# A nanobody against a Sphingomonadaceae histidine kinase

Let's begin with an alanine. It sits near the end of a helix in our target, a histidine kinase sequence from Sphingomonadaceae, and offers a binder two things: a methyl group to pack against and a backbone available for hydrogen bonds.

Here is the target: MDHPVILFASDPALLSALRFSLTLEGFDVRGDAERPTSRMCLVIDQGFRGDGLAWLASLRAEGNASPAILLVTHPDRTLRASAAALGARLIEKPLTGDELTDALTDILTYHPAA

And here is our starting nanobody: QVQLQESGGGLVQAGGSLRLSCAASGRTFSILSMGWFRQAPGKEREFVATVGWRGGSTVYADFVKGRFTLSRDNAKNMVYLQMNSLKPEDTAVYYCGALDGGGWYSGGGGRFYWGQGTQVTVSS

The predicted pose of the binder on its target:
Amino acid sequence: MDHPVILFASDPALLSALRFSLTLEGFDVRGDAERPTSRMCLVIDQGFRGDGLAWLASLRAEGNASPAILLVTHPDRTLRASAAALGARLIEKPLTGDELTDALTDILTYHPAA
Amino acid sequence: QVQLQESGGGLVQAGGSLRLSCAASGRTFSILSMGWFRQAPGKEREFVATVGWRGGSTVYADFVKGRFTLSRDNAKNMVYLQMNSLKPEDTAVYYCGALDGGGWYSGGGGRFYWGQGTQVTVSS
């Protein structure tokens, strides 16, 4: 079962590029007007609504347990720890070719150790 | 499954302190993070503080402003919230919460576990 990917980016150029590239890779891409469910994978830009990590914290407070990727520029140790504390994997911008799609594939096709 | 048990809530005067505890038990190996959330009457539940399960730093909501300290004891599967300089606006039910990524493996989303909550009341 394909998990939808929902994008949270306030920069329109970034949002358009992500939607285009992920759709070409076959992901079911949703916009930020849709309420995220725990069956979705979240892709959140650091700058979304001024603070993408704070927004993820509000989703966790609602009980959202989705896998989350936080897109960041120049993360420091504190940001990495904060992302881990909220269950987000970091990917550094600018994005390299397969980095985001590999991360999404790992999350969406992961199988439990038998 | 994971069970969370809070303790330490109560009635305290403004400026006072309380220490909340949360014990996690059950199948905890896929827990990614654990921490505290709160819900005041008529409001939505809000994030207070969490820490990554495999280690790392704690993250706090902006309203904490250094008044609360989250710590953990991995050997006992415990997290604690030391709450100092309490204000009447801190009055809420405080929930221990845990993010479990294990559900991702079954083609579902993750799972978020909640404790039953512990009441903190700060009188002016």

The structures and the effect of every change are inferred from computation, not measured. Numbering runs sequentially along each chain, without an antibody scheme.

That alanine is the target's A85, contacted by the binder's S33, T50 and V59. Nearby, framework aromatics F37, F47 and W114 cover target A57, R60, A61 and L86, while CDR3 lies along the target loop around A65. We compare each mutant with the parent sequence, meaning the best design so far.

## CDR2 and the glycines of CDR3

For the binder carrying T50E, predicted association is strongly disfavored relative to the parent sequence. In CDR2, T50 hydrogen-bonds to the backbone of target A85; with glutamate, no reliable binding pose emerges. Glutamate is longer, charged and lacks the hydroxyl donor, any of which could matter.

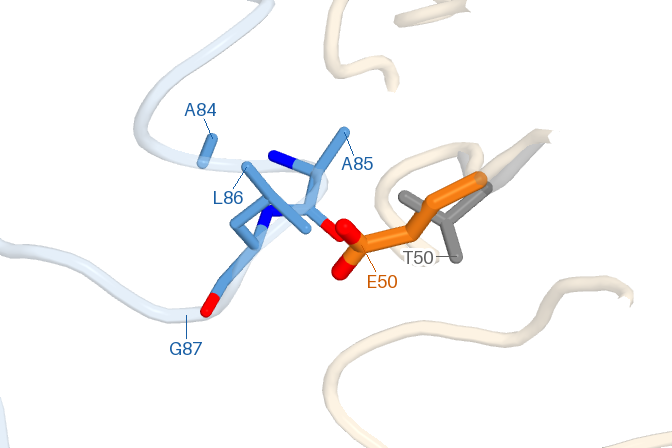
T50E overlaid on the parent pose near target A85 and L86, with the old side chain gray, the new one orange and target residues blue. Here and below, any dashes link polar atoms that lie close in one sampled model; the discussion ignores those that don't recur across predictions.

Here's the takeaway for G109A: predicted binding holds about steady. This CDR3 glycine only grazes target S38 and R39, whereas alanine packs against both. The extra contact brings no clear benefit, so glycine stays.

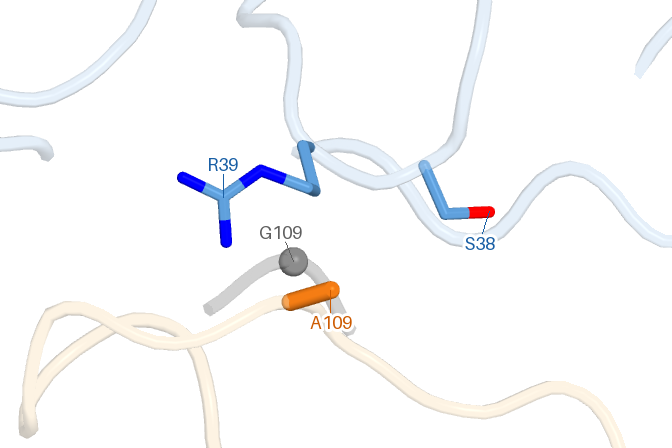
G109A beside target S38 and R39.

Next door, G110M sharply lowers predicted binding. G110 shares a backbone-to-backbone hydrogen bond with target A65, and the mutant cannot be placed with confidence. Such a close approach may leave no room for methionine, or may need glycine's flexibility.

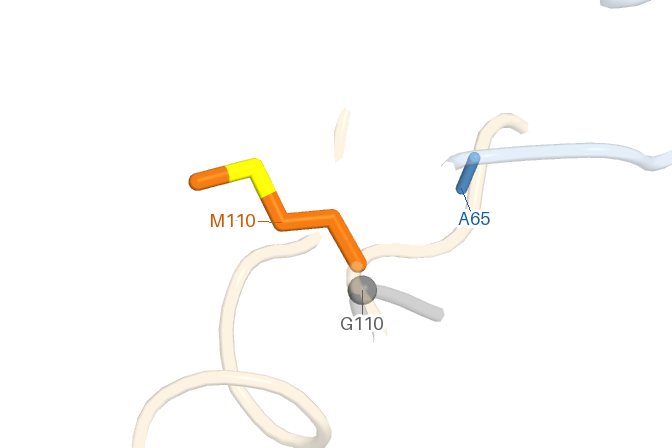
G110M beside target A65.

In the presence of V51N, modelled binding appears greatly diminished. V51, in CDR2, hardly meets target A85, so its contacts don't explain why the pose becomes uncertain. Perhaps the valine supports the nanobody's own fold.

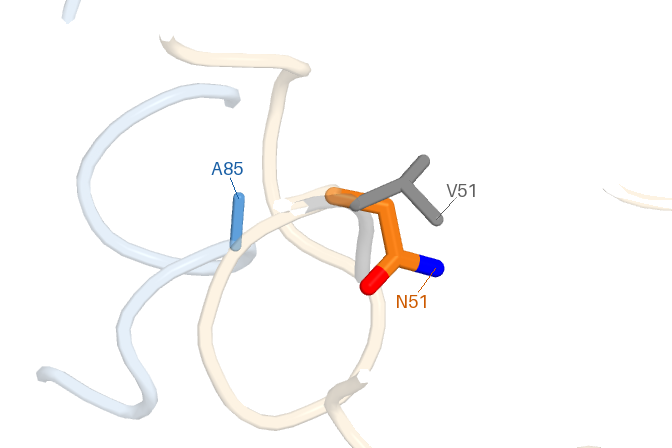
V51N overlaid on the parent pose near target A85.

## CDR3 along the target's loops

Carrying F112L, the binder is expected to attach less firmly. Both side chains rest against target R60 and G63, so the partners are unchanged. A flat aromatic ring may simply cover the arginine and glycine better than branched leucine does.

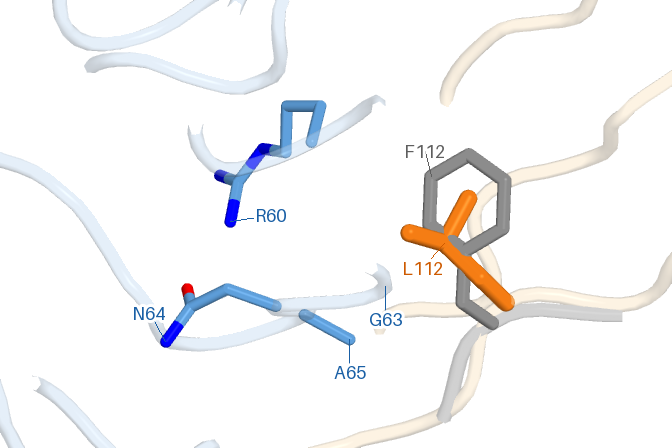
F112L with target R60, G63, N64 and A65.

Introduced into the binder, Y105I gives a predicted affinity that is severely compromised. The binder's Y105 lies against the target's Y110, and isoleucine leaves no convincing pose. It probably lacks the reach and shape to replace that contact between rings.

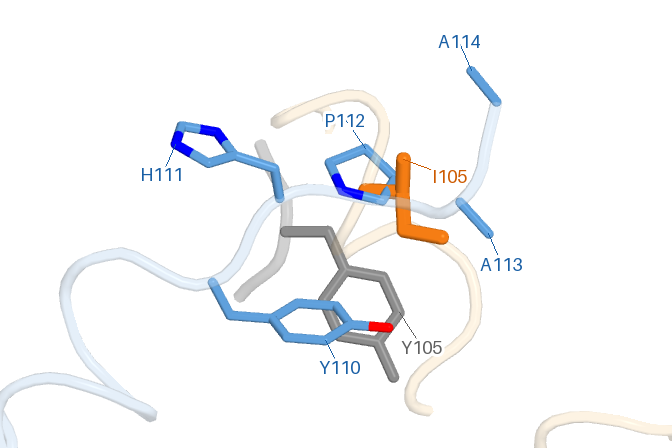
Y105I overlaid on the parent pose near target Y110 and H111.

With L99A, computed association is heavily disfavored against the parent sequence. L99 packs against target R60 and A65, whereas the mutant has no dependable placement. Trimming leucine to a methyl group plausibly leaves a gap between the partners.

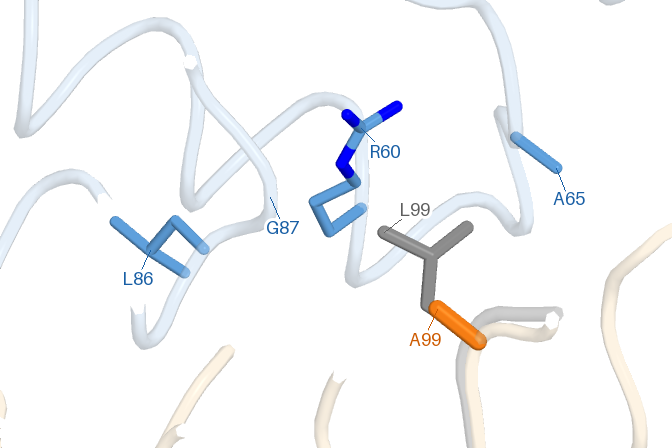
L99A overlaid on the parent pose near target R60, A65 and L86.

For G107A, the takeaway is that predicted binding stays much the same. Glycine only brushes target H3 and R39, while the alanine's backbone hydrogen-bonds to R39. A new hydrogen bond need not be a net gain, and the parent sequence stands.

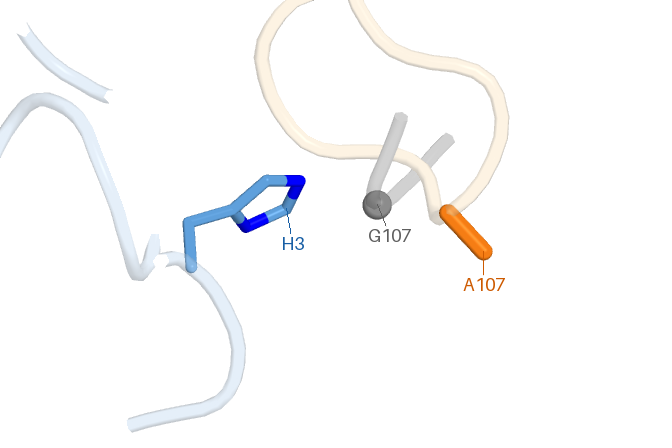
G107A beside target H3.

Back at position 99, L99P lowers modelled binding drastically. Leucine's contacts with target R60 and A65 again give way to an uncertain pose. Proline constrains the backbone, but since alanine also fares badly, the simplest shared explanation is the loss of leucine's reach.

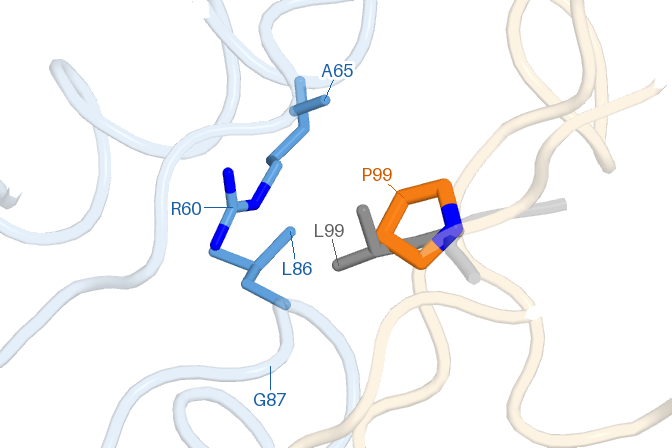
L99P with target R60, A65 and L86.

## The A85 helix and the neighboring loops

With V59E in place, binding appears much weaker in the prediction. V59, in CDR2, nestles against target S82, A85 and L86, and the mutant finds no trustworthy pose. Burying a charge on this largely nonpolar patch is probably costly.

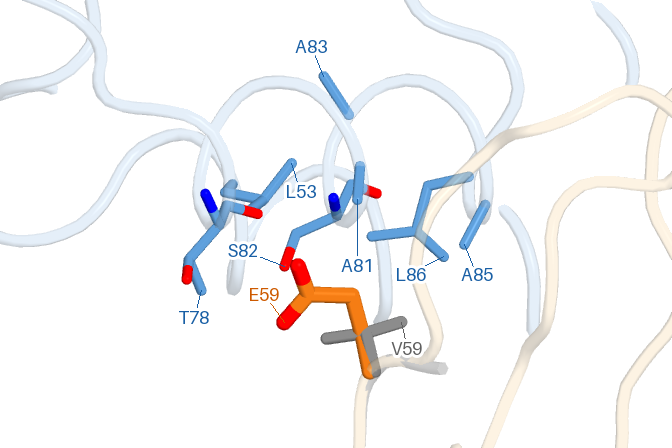
V59E overlaid on the parent pose near target S82, A85 and L86.

Carrying G52N, the binder is predicted to attach far more firmly. This CDR2 glycine scarcely reaches target A84 and A85; asparagine packs against A84 and hydrogen-bonds to its backbone. The binder's S33 loses its packing against A85, but the new contacts seem to outweigh that. This mutant becomes the parent sequence.

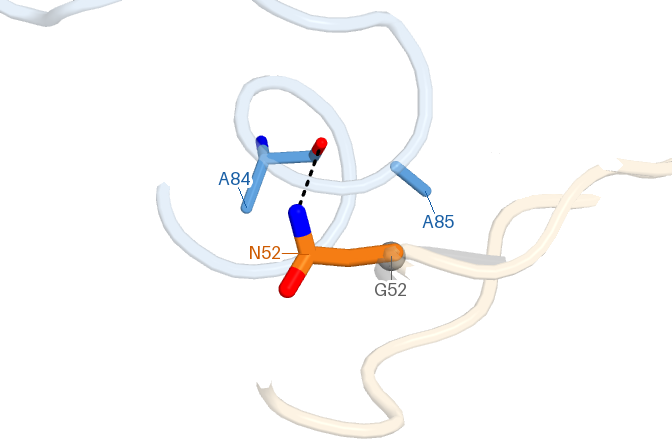
G52N beside target A84 and A85.

Introduced into this new parent sequence, W104Y leaves computed affinity badly compromised. In CDR3, tryptophan hydrogen-bonds to the backbone of target A65 and lies over S66 and P67. Tyrosine is also an aromatic donor, yet gives no reliable pose, suggesting that ring size or donor position matters.

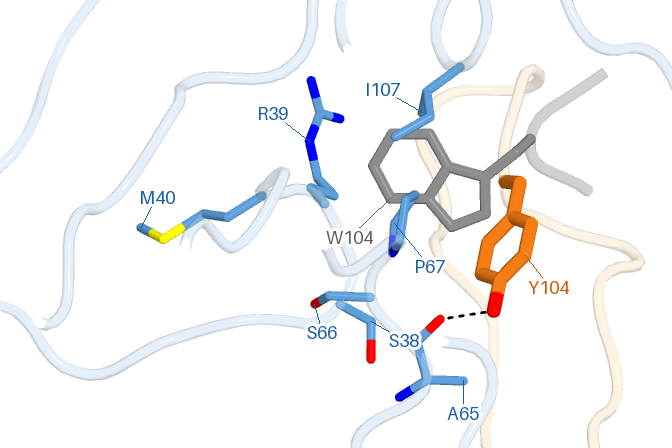
W104Y with target A65, S66 and P67.

For the binder carrying N52V, modelled association is strongly disfavored relative to the parent sequence. Valine packs against target A84 and A85 but loses the hydrogen bond to A84. With both glycine and valine trailing asparagine, that bond looks like the valuable feature, and N52 stays.

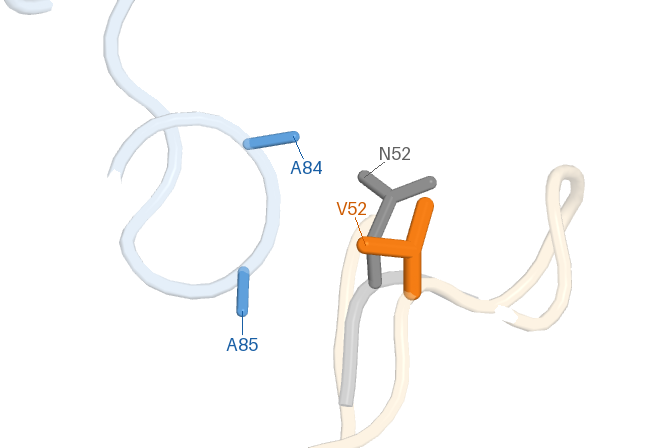
N52V beside target A84 and A85.

Here's the takeaway for G107N: predicted binding deteriorates markedly. A glancing contact with target R39 becomes a hydrogen bond from the binder's backbone, as it does with alanine, so that bond doesn't explain the drop. This part of CDR3 may tolerate a methyl group but not a larger, polar one.

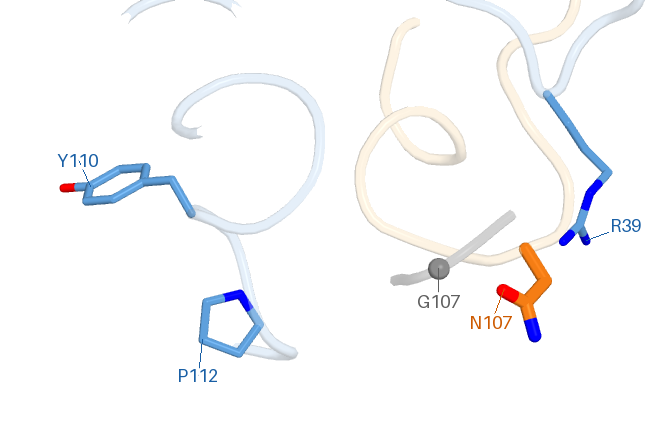
G107N with target R39, Y110 and P112.

## CDR1 and CDR2 around A81 and A85

Here T50S lowers expected binding steeply. Serine keeps a hydroxyl like the one T50 offers to the backbone of target A85, yet the pose becomes doubtful. Threonine's methyl branch, absent from both serine and glutamate, may fill space and hold that hydroxyl in position.

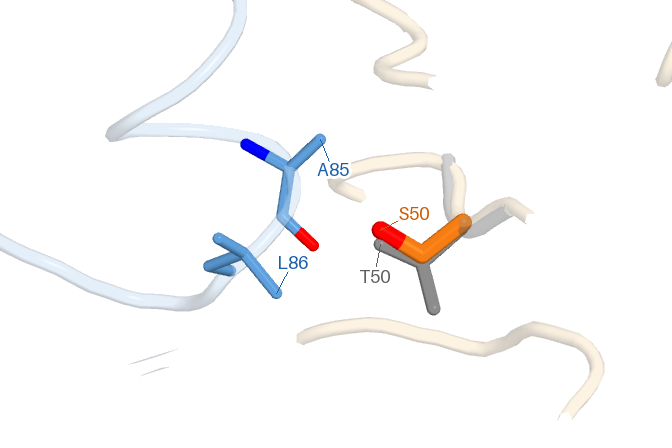
T50S overlaid on the parent pose near target A85 and L86.

In the presence of S57V, computed binding appears greatly diminished. Both residues pack against target A81, and the backbone of binder G107 even gains a hydrogen bond to target R39. These contacts don't account for the loss, and serine remains in CDR2.

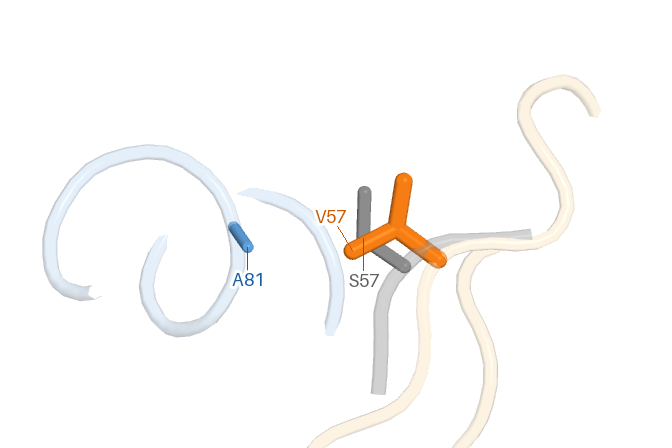
S57V beside target A81.

Carrying S33V, the binder is predicted to hold on much more firmly. This CDR1 position trades a hydrogen bond to the backbone of target A85 for packing against A85 and L86, whose nonpolar side chains likely suit valine. Elsewhere, binder Y105 gains contact with target H111, while binder L99 loses contact with target R60. The change is kept.

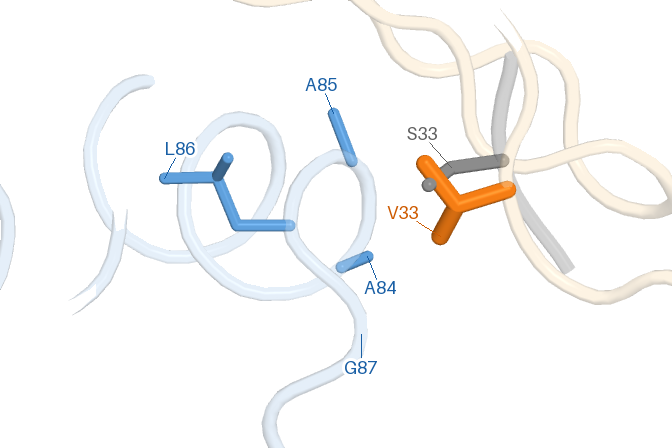
S33V with target A84, A85, L86 and G87.

## The interface as a whole

The best design carries S33V/G52N. Its interface is confidently modelled, and its predicted binding is far better than at the start.

Here is its sequence: QVQLQESGGGLVQAGGSLRLSCAASGRTFSILVMGWFRQAPGKEREFVATVNWRGGSTVYADFVKGRFTLSRDNAKNMVYLQMNSLKPEDTAVYYCGALDGGGWYSGGGGRFYWGQGTQVTVSS

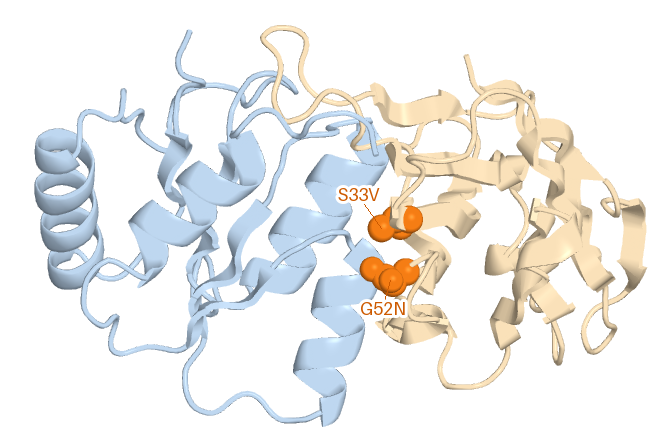
The final complex, with the target pale blue, the binder pale orange and the S33V/G52N side chains as orange spheres.

So what does this target want? Around its A84, A85 and L86, the predictions favor a binder that pairs neutral hydrogen bonds with compact nonpolar packing. Asparagine at 52 and threonine at 50 engage the target backbone, while valines at 33 and 59 cover the side chains. V51 and S57 are also preferred, for less evident reasons.

In CDR3, the predictions favor leucine at 99 against target A65, tryptophan at 104 along A65 to P67, tyrosine at 105 against Y110 and H111, and phenylalanine at 112 over R60 and G63. The framework aromatics complete the interface, though no mutant tests them.

The predictions argue against glutamate at binder positions 50 and 59, and against shrinking those large CDR3 side chains. They also favor keeping the binder's glycine-rich stretch small: alanine is tolerated at 107 or 109, but asparagine at 107 and methionine at 110 are best avoided. Even conservative-looking changes, such as T50S and W104Y, carry a large predicted cost.